Biochemist: The target is a DUF3168 domain-containing protein from Hyphomicrobiales, possibly just one domain of it, and the binder is an antibody Fv.

The target sequence is: MIAALELQAAVVAHLLADADLAALVGDRIHDSAPRAAAFPSVTFGETGQADWSSDNEAGGEVRLSLHVWSRGVGKREAWTVIGHLMRLLHDAPLSLEAHALVLLRVTFAEVRLDPDGLTEHGVVRVAALVED

The starting heavy and light chains are: VH: QVQLVQSGAEVKKPGASVKVSCKAFGYTFNDYPIHWVRQAPGQGLEWVGWIYPYFGVTNYAQKFQGRVTMTRDTSISTAYMELSRLRSDDTAVYYCARRADKGKQLAIWGQGTMVTVSS VL: DIQMTQSPSSVSASVGDRVTIACRASESVRKYLNWYQQRPGKAPQLLIYAADNLESGVPSRFSGSGSGTDFTLTINSLQPEDFATYYCQQSKDLPLTFGGGTKLEIK

Predicted starting complex, target first:
Amino acid sequence: MIAALELQAAVVAHLLADADLAALVGDRIHDSAPRAAAFPSVTFGETGQADWSSDNEAGGEVRLSLHVWSRGVGKREAWTVIGHLMRLLHDAPLSLEAHALVLLRVTFAEVRLDPDGLTEHGVVRVAALVED
Amino acid sequence: QVQLVQSGAEVKKPGASVKVSCKAFGYTFNDYPIHWVRQAPGQGLEWVGWIYPYFGVTNYAQKFQGRVTMTRDTSISTAYMELSRLRSDDTAVYYCARRADKGKQLAIWGQGTMVTVSS
Amino acid sequence: DIQMTQSPSSVSASVGDRVTIACRASESVRKYLNWYQQRPGKAPQLLIYAADNLESGVPSRFSGSGSGTDFTLTINSLQPEDFATYYCQQSKDLPLTFGGGTKLEIK
Repeated sequence: MIAALELQAAVVAHLLADADLAALVGDRIHDSAPRAAAFPSVTFGETGQADWSSDNEAGGEVRLSLHVWSRGVGKREAWTVIGHLMRLLHDAPLSLEAHALVLLRVTFAEVRLDPDGLTEHGVVRVAALVED
Repeated sequence: QVQLVQSGAEVKKPGASVKVSCKAFGYTFNDYPIHWVRQAPGQGLEWVGWIYPYFGVTNYAQKFQGRVTMTRDTSISTAYMELSRLRSDDTAVYYCARRADKGKQLAIWGQGTMVTVSS
Repeated sequence: DIQMTQSPSSVSASVGDRVTIACRASESVRKYLNWYQQRPGKAPQLLIYAADNLESGVPSRFSGSGSGTDFTLTINSLQPEDFATYYCQQSKDLPLTFGGGTKLEIK
């Protein structure tokens, strides 16, 4: 299995297991942009797949982005969800089937109001070092 | 209306395997994990594990690790639980359930599938 | 794993009585505690989530309280349809774990 797919699967399982995150977003962890009736939510960046590392070093590097979509009042809801994502992902000891996870780090987080004036859009970027 | 409909009762011998199905109606199957919970006759409820259909990712209770396999067919909105190397103490009603929209509480339950393991 | 202990294991009561059922967790589950009702031969049904929130459609005679390790389900003015077994369940950590159940028998 490709290391990127294994990492994404492990991240999904890890996030879905957390009670605090589930209280906010439930099962709304998807790989597509949110629908209007589904806030707050988390998506893997299909547009963020351009961040995948394709280098062929001995362990390889995988980059992954998560997007937070919120229509709460102000930025508080989005930052609260991001806070849980950072807690859950930074240095998380995830198990992969075919690879060894050496390092997992949150490298960036941001919230911006989308051009629609209604949706607060959070971005969390994660980098992983994996070995064969 | 959101609904989970399970396959019918099964009678198996020790050492065999059983595969129970759970078909989802009234919501986007791929977007919600399906949990499996069992109940031996006259006993309480025991969580077996879950599968998230979109990614096919699973999480099993340690007691069942190595004996349970959860799969799905997204084209027919159906989840499966297969339990192998059956023993008499696997005799139970097996339920599938879906979480509520928020939190990890199990808001929607299938009708249950009785699996009987006897010589 | 977080162990859930329910008491009593059974109770007999009359219509109109007030009944309380206790649930204790082996470690804090904060407010991530749910209650289910199971009628004979039926699947469990969610009553209370996050310790004290009534699920939609559940009669107001049901209430939940507690946080941390100690929780209570209360049924005010018991009705004949409340004959069932009641389970607590923690949803803070995986594996999800249930209490042993409390069978409510109506005299």

Where does the antibody sit?

Structural biologist: On a helical face of the target that includes Val12, Ala13 and Leu16, and on the stretch that follows, which presents Asp20, Asp27, Arg28, His30 and Asp31. Antibody residues are labelled heavy or light, and numbered sequentially along each chain. The structures are all computed, so every effect on binding is a prediction rather than a measurement.

Biochemist: Each variant is compared with the parent sequence, meaning the best one so far. What happens with heavy R99W plus light R30Y?

Structural biologist: Computed binding goes down sharply. In the parent, heavy Arg99 forms a salt bridge with target Asp27 and a hydrogen bond to the backbone of target Leu16, while light Arg30 pairs with target Asp20. Aromatic rings cannot replace those positive charges. The variant has no reliable pose, however, so its contacts are unknown, and neither mutation can be singled out.

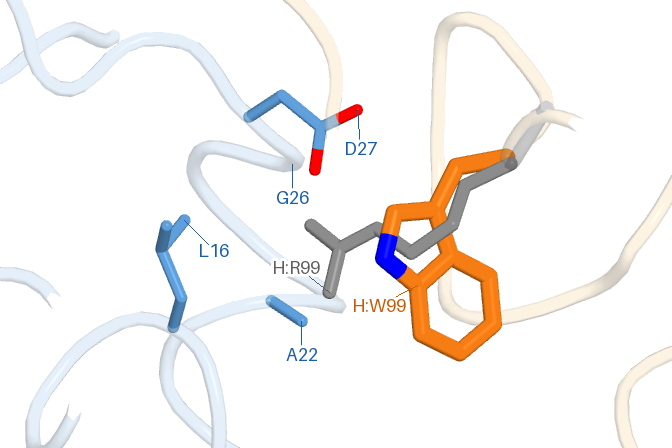
Heavy R99W laid onto the parent's pose near target Leu16, Ala22, Gly26 and Asp27, with the old side chain gray, the new one orange and target residues blue. Only one of the repeated predictions is pictured each time, with dashes for its possible hydrogen bonds; the discussion ignores those that don't recur across predictions.

Biochemist: What about heavy W50M with light L94M?

Structural biologist: That pair is predicted to diminish binding. Heavy Trp50 lies against target Ala13 and Leu16, and light Leu94 against target Ala17. Flexible methionines may cover this helix less well, though where they settle is uncertain.

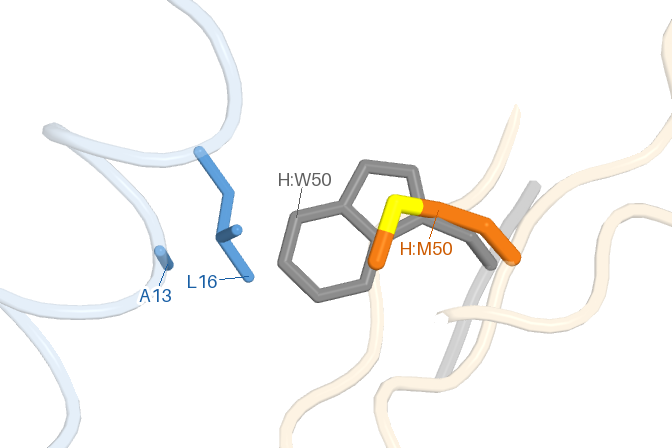
Heavy W50M beside target Ala13 and Leu16.

Biochemist: And light R30S alone?

Structural biologist: Computed binding drops a long way. Serine is short and neutral, so it cannot reproduce the salt bridge to target Asp20. There is no dependable structure for the variant, but as a single mutation it suggests that this charge pair matters.

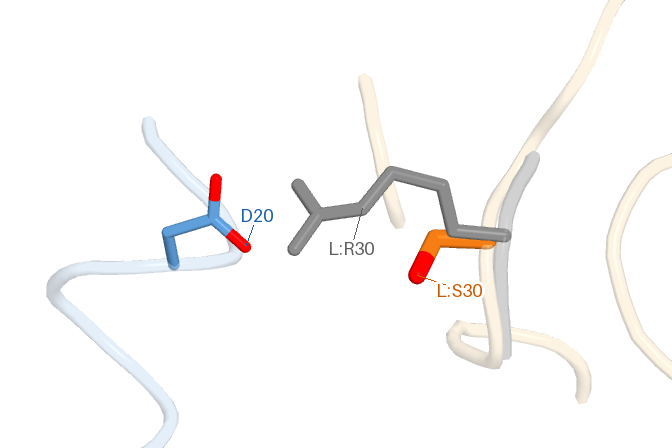
Light R30S beside target Asp20.

Biochemist: How does heavy K102Y with heavy G103L fare?

Structural biologist: It is predicted to diminish binding greatly. Heavy Lys102 sits near the like charge of target Arg28, and heavy Gly103 makes a backbone-to-backbone hydrogen bond with target Ala22. Removing the repulsion might be expected to help, but leucine could crowd a close approach that glycine allows. That is conjecture, since both change together and the variant cannot be placed with confidence.

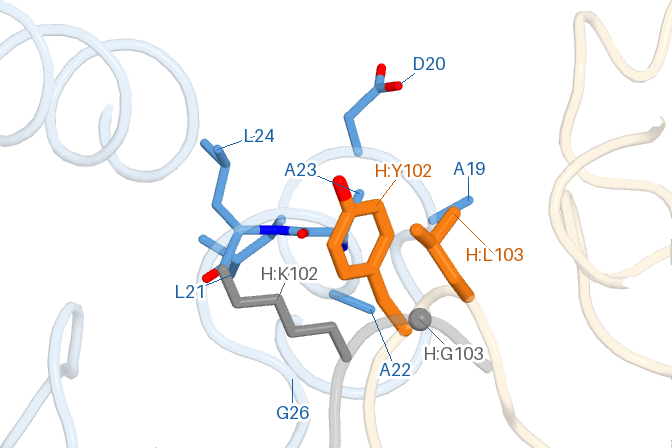
Heavy K102Y and G103L laid onto the parent's pose, near target Ala19 through Leu24 and Gly26.

Biochemist: What does heavy F55P do?

Structural biologist: Computed binding goes down steeply. The ring of heavy Phe55 rests against target Gln8, Val12 and Phe44. Proline lacks that reach and constrains the backbone, so it probably leaves this largely hydrophobic patch uncovered, although the new arrangement is unresolved.

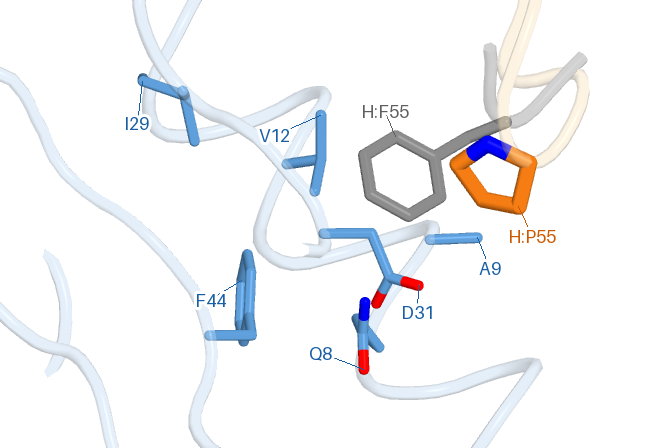
Heavy F55P with target Gln8, Val12, Ile29, Asp31 and Phe44.

Biochemist: And heavy P33R together with heavy W50R?

Structural biologist: A large loss of binding is predicted. In the parent, heavy Pro33 touches target Asp27, and heavy Trp50 covers target Ala13 and Leu16. No trustworthy pose emerges, but two long, charged side chains may be hard to accommodate beside a nonpolar helix face, even with an aspartate nearby.

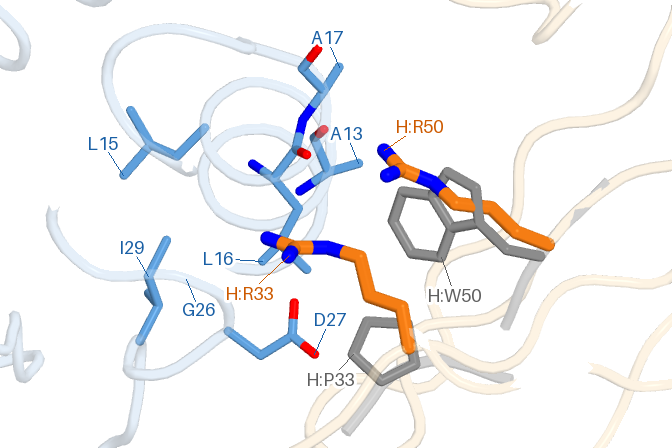
Heavy P33R and W50R laid onto the parent's pose, near target Ala13, Leu16, Ala17, Asp27 and Ile29.

Biochemist: What about heavy R99T?

Structural biologist: It is predicted to boost binding greatly, and this variant becomes the parent sequence. Heavy Thr99 hydrogen-bonds to target Asp27, giving up arginine's salt bridge and its bond to the target Leu16 backbone. Elsewhere, heavy Tyr52 gains a hydrogen bond to the backbone of target Asp27, and heavy Tyr54 gains one to the backbone of target Asp31, along with contact with target His30. Heavy Asp31 loses its packing against target His30, as does heavy Phe55 against target Gln8. The smaller residue plausibly lets the neighboring CDR-H2 loop seat better, which may be worth more than the salt bridge.

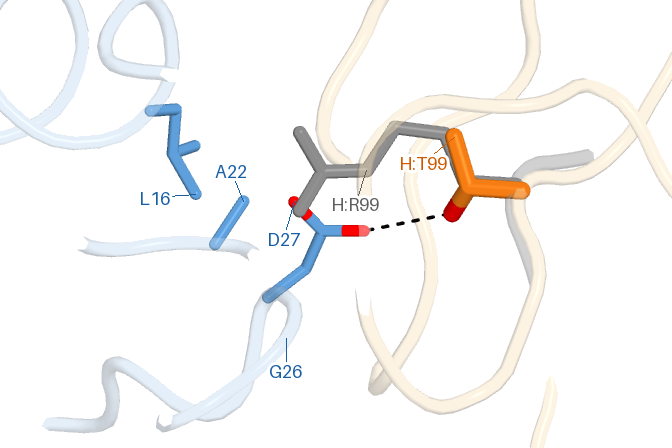
Heavy R99T with target Leu16, Ala22, Gly26 and Asp27.

Biochemist: On that parent, what is the effect of heavy F55T?

Structural biologist: Computed binding falls substantially. Here heavy Phe55 nestles among target Val12, His30, Asp31 and Phe44, whereas threonine makes no lasting contact. Heavy Tyr52 also loses its bond to the target Asp27 backbone. As with proline, a small residue seems unable to fill the space.

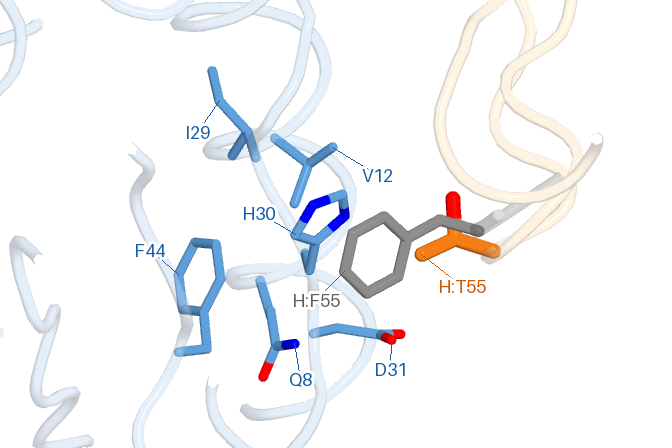
Heavy F55T with target Val12, Ile29, His30, Asp31 and Phe44.

Biochemist: And light Y32F combined with light S91R?

Structural biologist: Together they are predicted to diminish binding severely. Light Tyr32 lies against target Ala19 and Asp20 and hydrogen-bonds to that aspartate, while light Ser91 only grazes target Ala19. Phenylalanine lacks the hydroxyl, and arginine may crowd the area. Without a credible pose or separate variants, I cannot tell those effects apart.

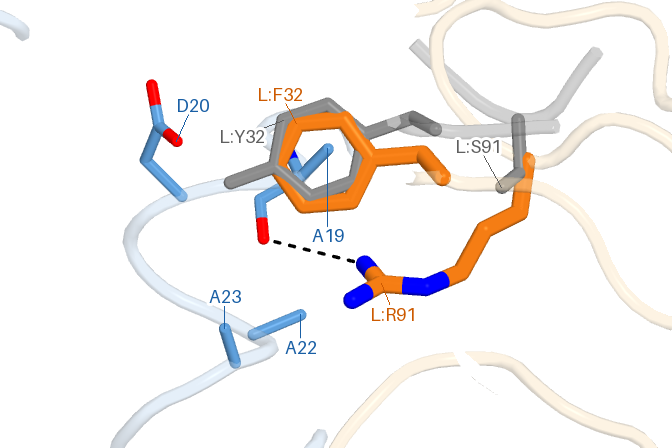
Light Y32F and S91R near target Ala19, Asp20, Ala22 and Ala23.

Biochemist: What about light Y32V by itself?

Structural biologist: Computed binding goes far down. Valine still touches target Ala19 but loses both the packing and the hydrogen bond with target Asp20, and heavy Trp50 loses contact with target Ala13. Like light R30S, this points to target Asp20 as an anchor.

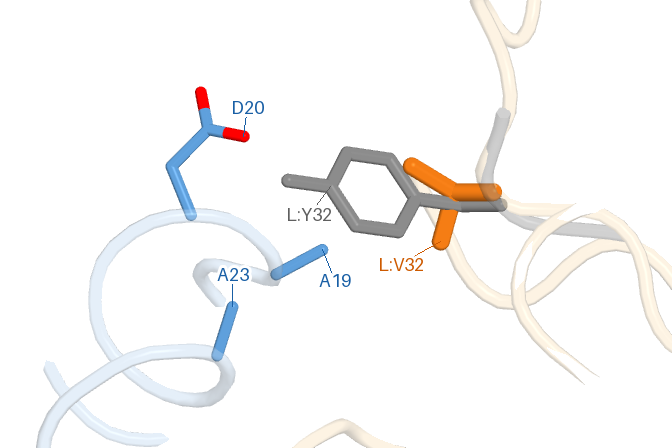
Light Y32V near target Ala19, Asp20 and Ala23.

Biochemist: How do heavy N30T and heavy P33I do together?

Structural biologist: Computed binding goes up, and both join heavy R99T in the parent sequence. Heavy Ile33 keeps proline's contact with target Asp27, reaches target Leu16, and adds a backbone hydrogen bond to that aspartate. This makes chemical sense, because proline has no backbone NH to donate. Heavy Tyr52 now also leans against target Asp27. Heavy Thr30 just brushes target His30, where asparagine has no stable contact. The contacts suggest a larger role for heavy Ile33, but no variant isolates it.

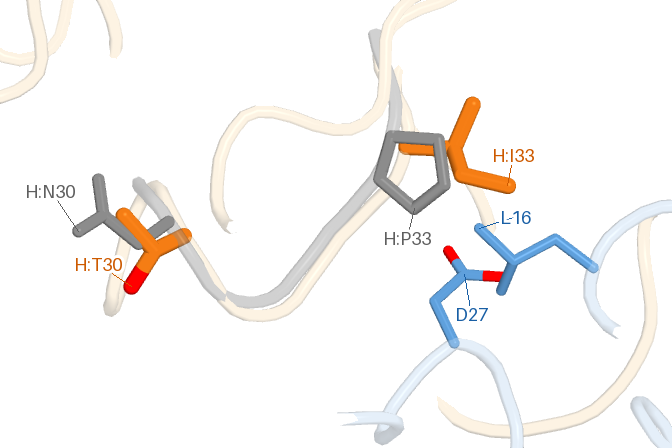
Heavy P33I and N30T with target Leu16 and Asp27.

Biochemist: From there, what about heavy I33T with heavy D101Y?

Structural biologist: Computed binding is essentially unchanged, so the parent stays. Heavy Thr33 keeps the backbone bond to target Asp27 and adds a side-chain bond, but loses target Leu16. Heavy Tyr101 retains the backbone bond to target Arg28, lies against that arginine and hydrogen-bonds to the backbone of target Phe39. Heavy Lys102 is also no longer close to target Arg28. Gains and losses may cancel, or each may be small.

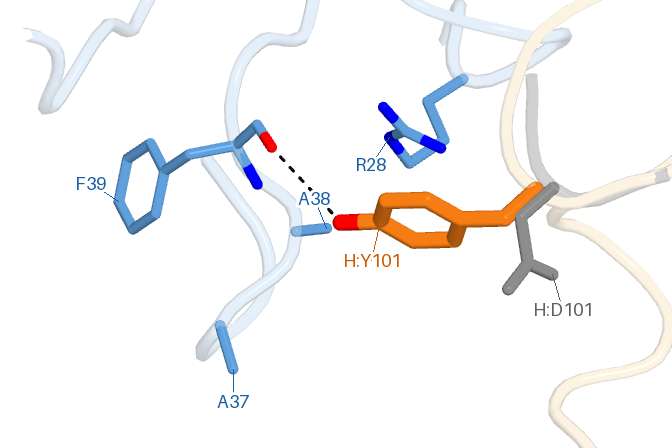
Heavy D101Y with target Arg28, Ala37, Ala38 and Phe39.

Biochemist: And if heavy D101Y is paired with heavy W50F?

Structural biologist: Predicted binding stays about level, and neither mutation is kept. Heavy Phe50 holds on to target Leu16 but not Ala13, and heavy Val57 loses target Ala9. Meanwhile heavy Tyr101 and heavy Asp31 gain packing against target Arg28, whose close approach to heavy Lys102 disappears. A smaller aromatic ring seems tolerable at heavy position 50, at least in this pairing.

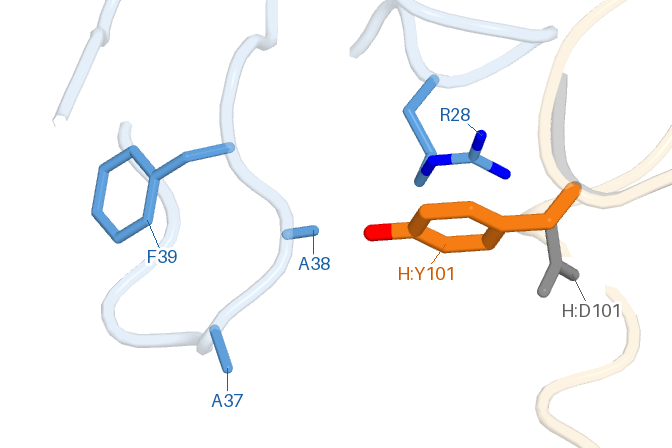
Heavy D101Y near target Arg28 and Ala37 through Phe39.

Biochemist: What happens with heavy Y52F and heavy K102D?

Structural biologist: Computed binding hardly moves, and the parent is retained. Heavy Phe52 still contacts target Leu16 and Asp27, but loses tyrosine's hydrogen bonds to target His30 and the backbones of target Asp27 and Ile29. Heavy Asp102 gives up lysine's contact with target Leu24 and turns the repulsion with target Arg28 into a salt bridge. That attraction may offset the lost bonds, though neither mutation is seen alone.

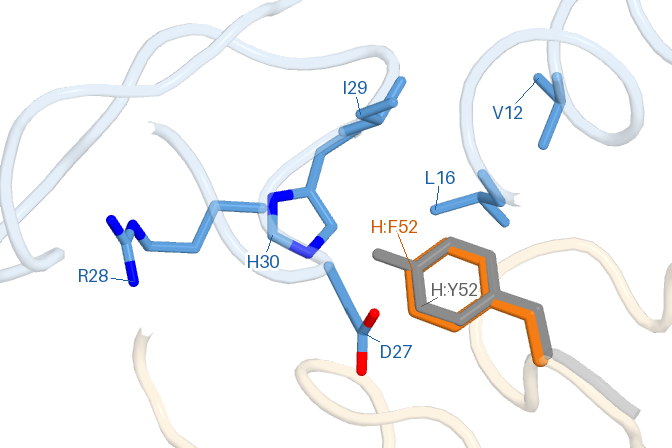
Heavy Y52F with target Val12, Leu16 and Asp27 through His30.

Biochemist: And heavy W50V?

Structural biologist: This mutation is predicted to diminish binding. Valine makes no persistent contact where tryptophan covers target Ala13 and Leu16. Hydrogen bonds also disappear between heavy Tyr52 and target His30, and between heavy Lys104 and the target Ala17 backbone. Taken with the methionine, arginine and phenylalanine variants, this suggests that a broad ring suits the helix face.

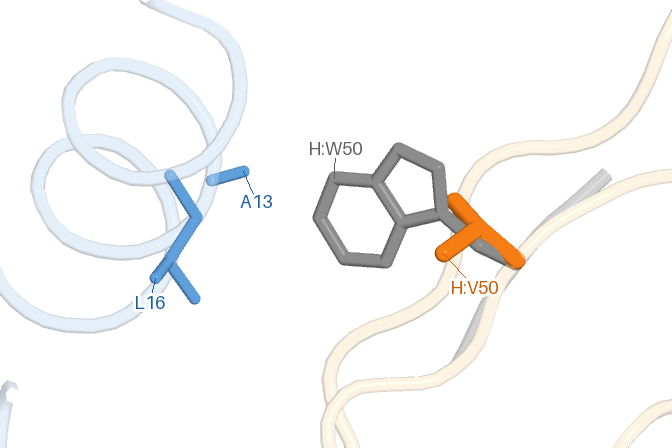
Heavy W50V beside target Ala13 and Leu16.

Biochemist: Which sequence ranks highest overall?

Structural biologist: The one carrying heavy N30T, P33I and R99T, with the light chain unchanged. Its computed binding is far above that of the start, and its interface is modelled with confidence.

Its sequence is: VH: QVQLVQSGAEVKKPGASVKVSCKAFGYTFTDYIIHWVRQAPGQGLEWVGWIYPYFGVTNYAQKFQGRVTMTRDTSISTAYMELSRLRSDDTAVYYCARTADKGKQLAIWGQGTMVTVSS VL: DIQMTQSPSSVSASVGDRVTIACRASESVRKYLNWYQQRPGKAPQLLIYAADNLESGVPSRFSGSGSGTDFTLTINSLQPEDFATYYCQQSKDLPLTFGGGTKLEIK

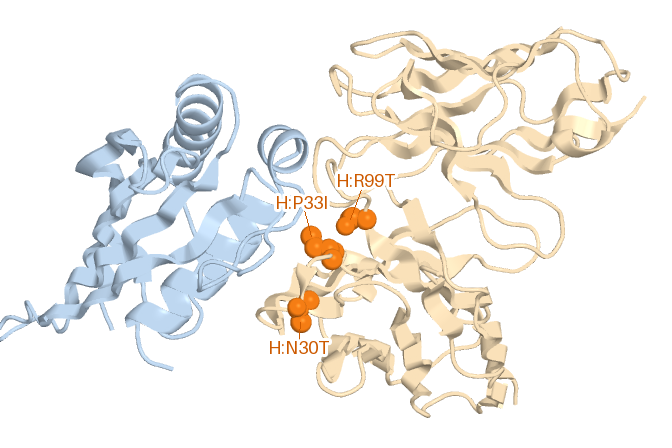
The whole final complex, with the target pale blue, the binder pale orange and the side chains of heavy N30T, P33I and R99T as orange spheres.

Biochemist: So what does this target want from a binder?

Structural biologist: The predictions favor aromatic cover for its nonpolar surface, with heavy Trp50 over target Ala13 and Leu16, and heavy Phe55 against target Val12 and Phe44. At target Asp20, they favor both the positive charge of light Arg30 and a hydrogen-bonding ring at light Tyr32. Around target Asp27, they prefer a small polar threonine to arginine at heavy 99, and apparently a residue with a free backbone NH, such as isoleucine or threonine, at heavy 33. Heavy Tyr52 and Tyr54 supply hydrogen bonds along the target loop from Asp27 to Asp31, although phenylalanine at heavy 52 is tolerated alongside heavy K102D.

They argue against small side chains at heavy 50, heavy 55 and light 32, and against losing the arginine at light 30. More tentatively, since the evidence comes from paired mutations, they disfavor bulk at heavy 99 and 103, and arginine at heavy 33, heavy 50 or light 91.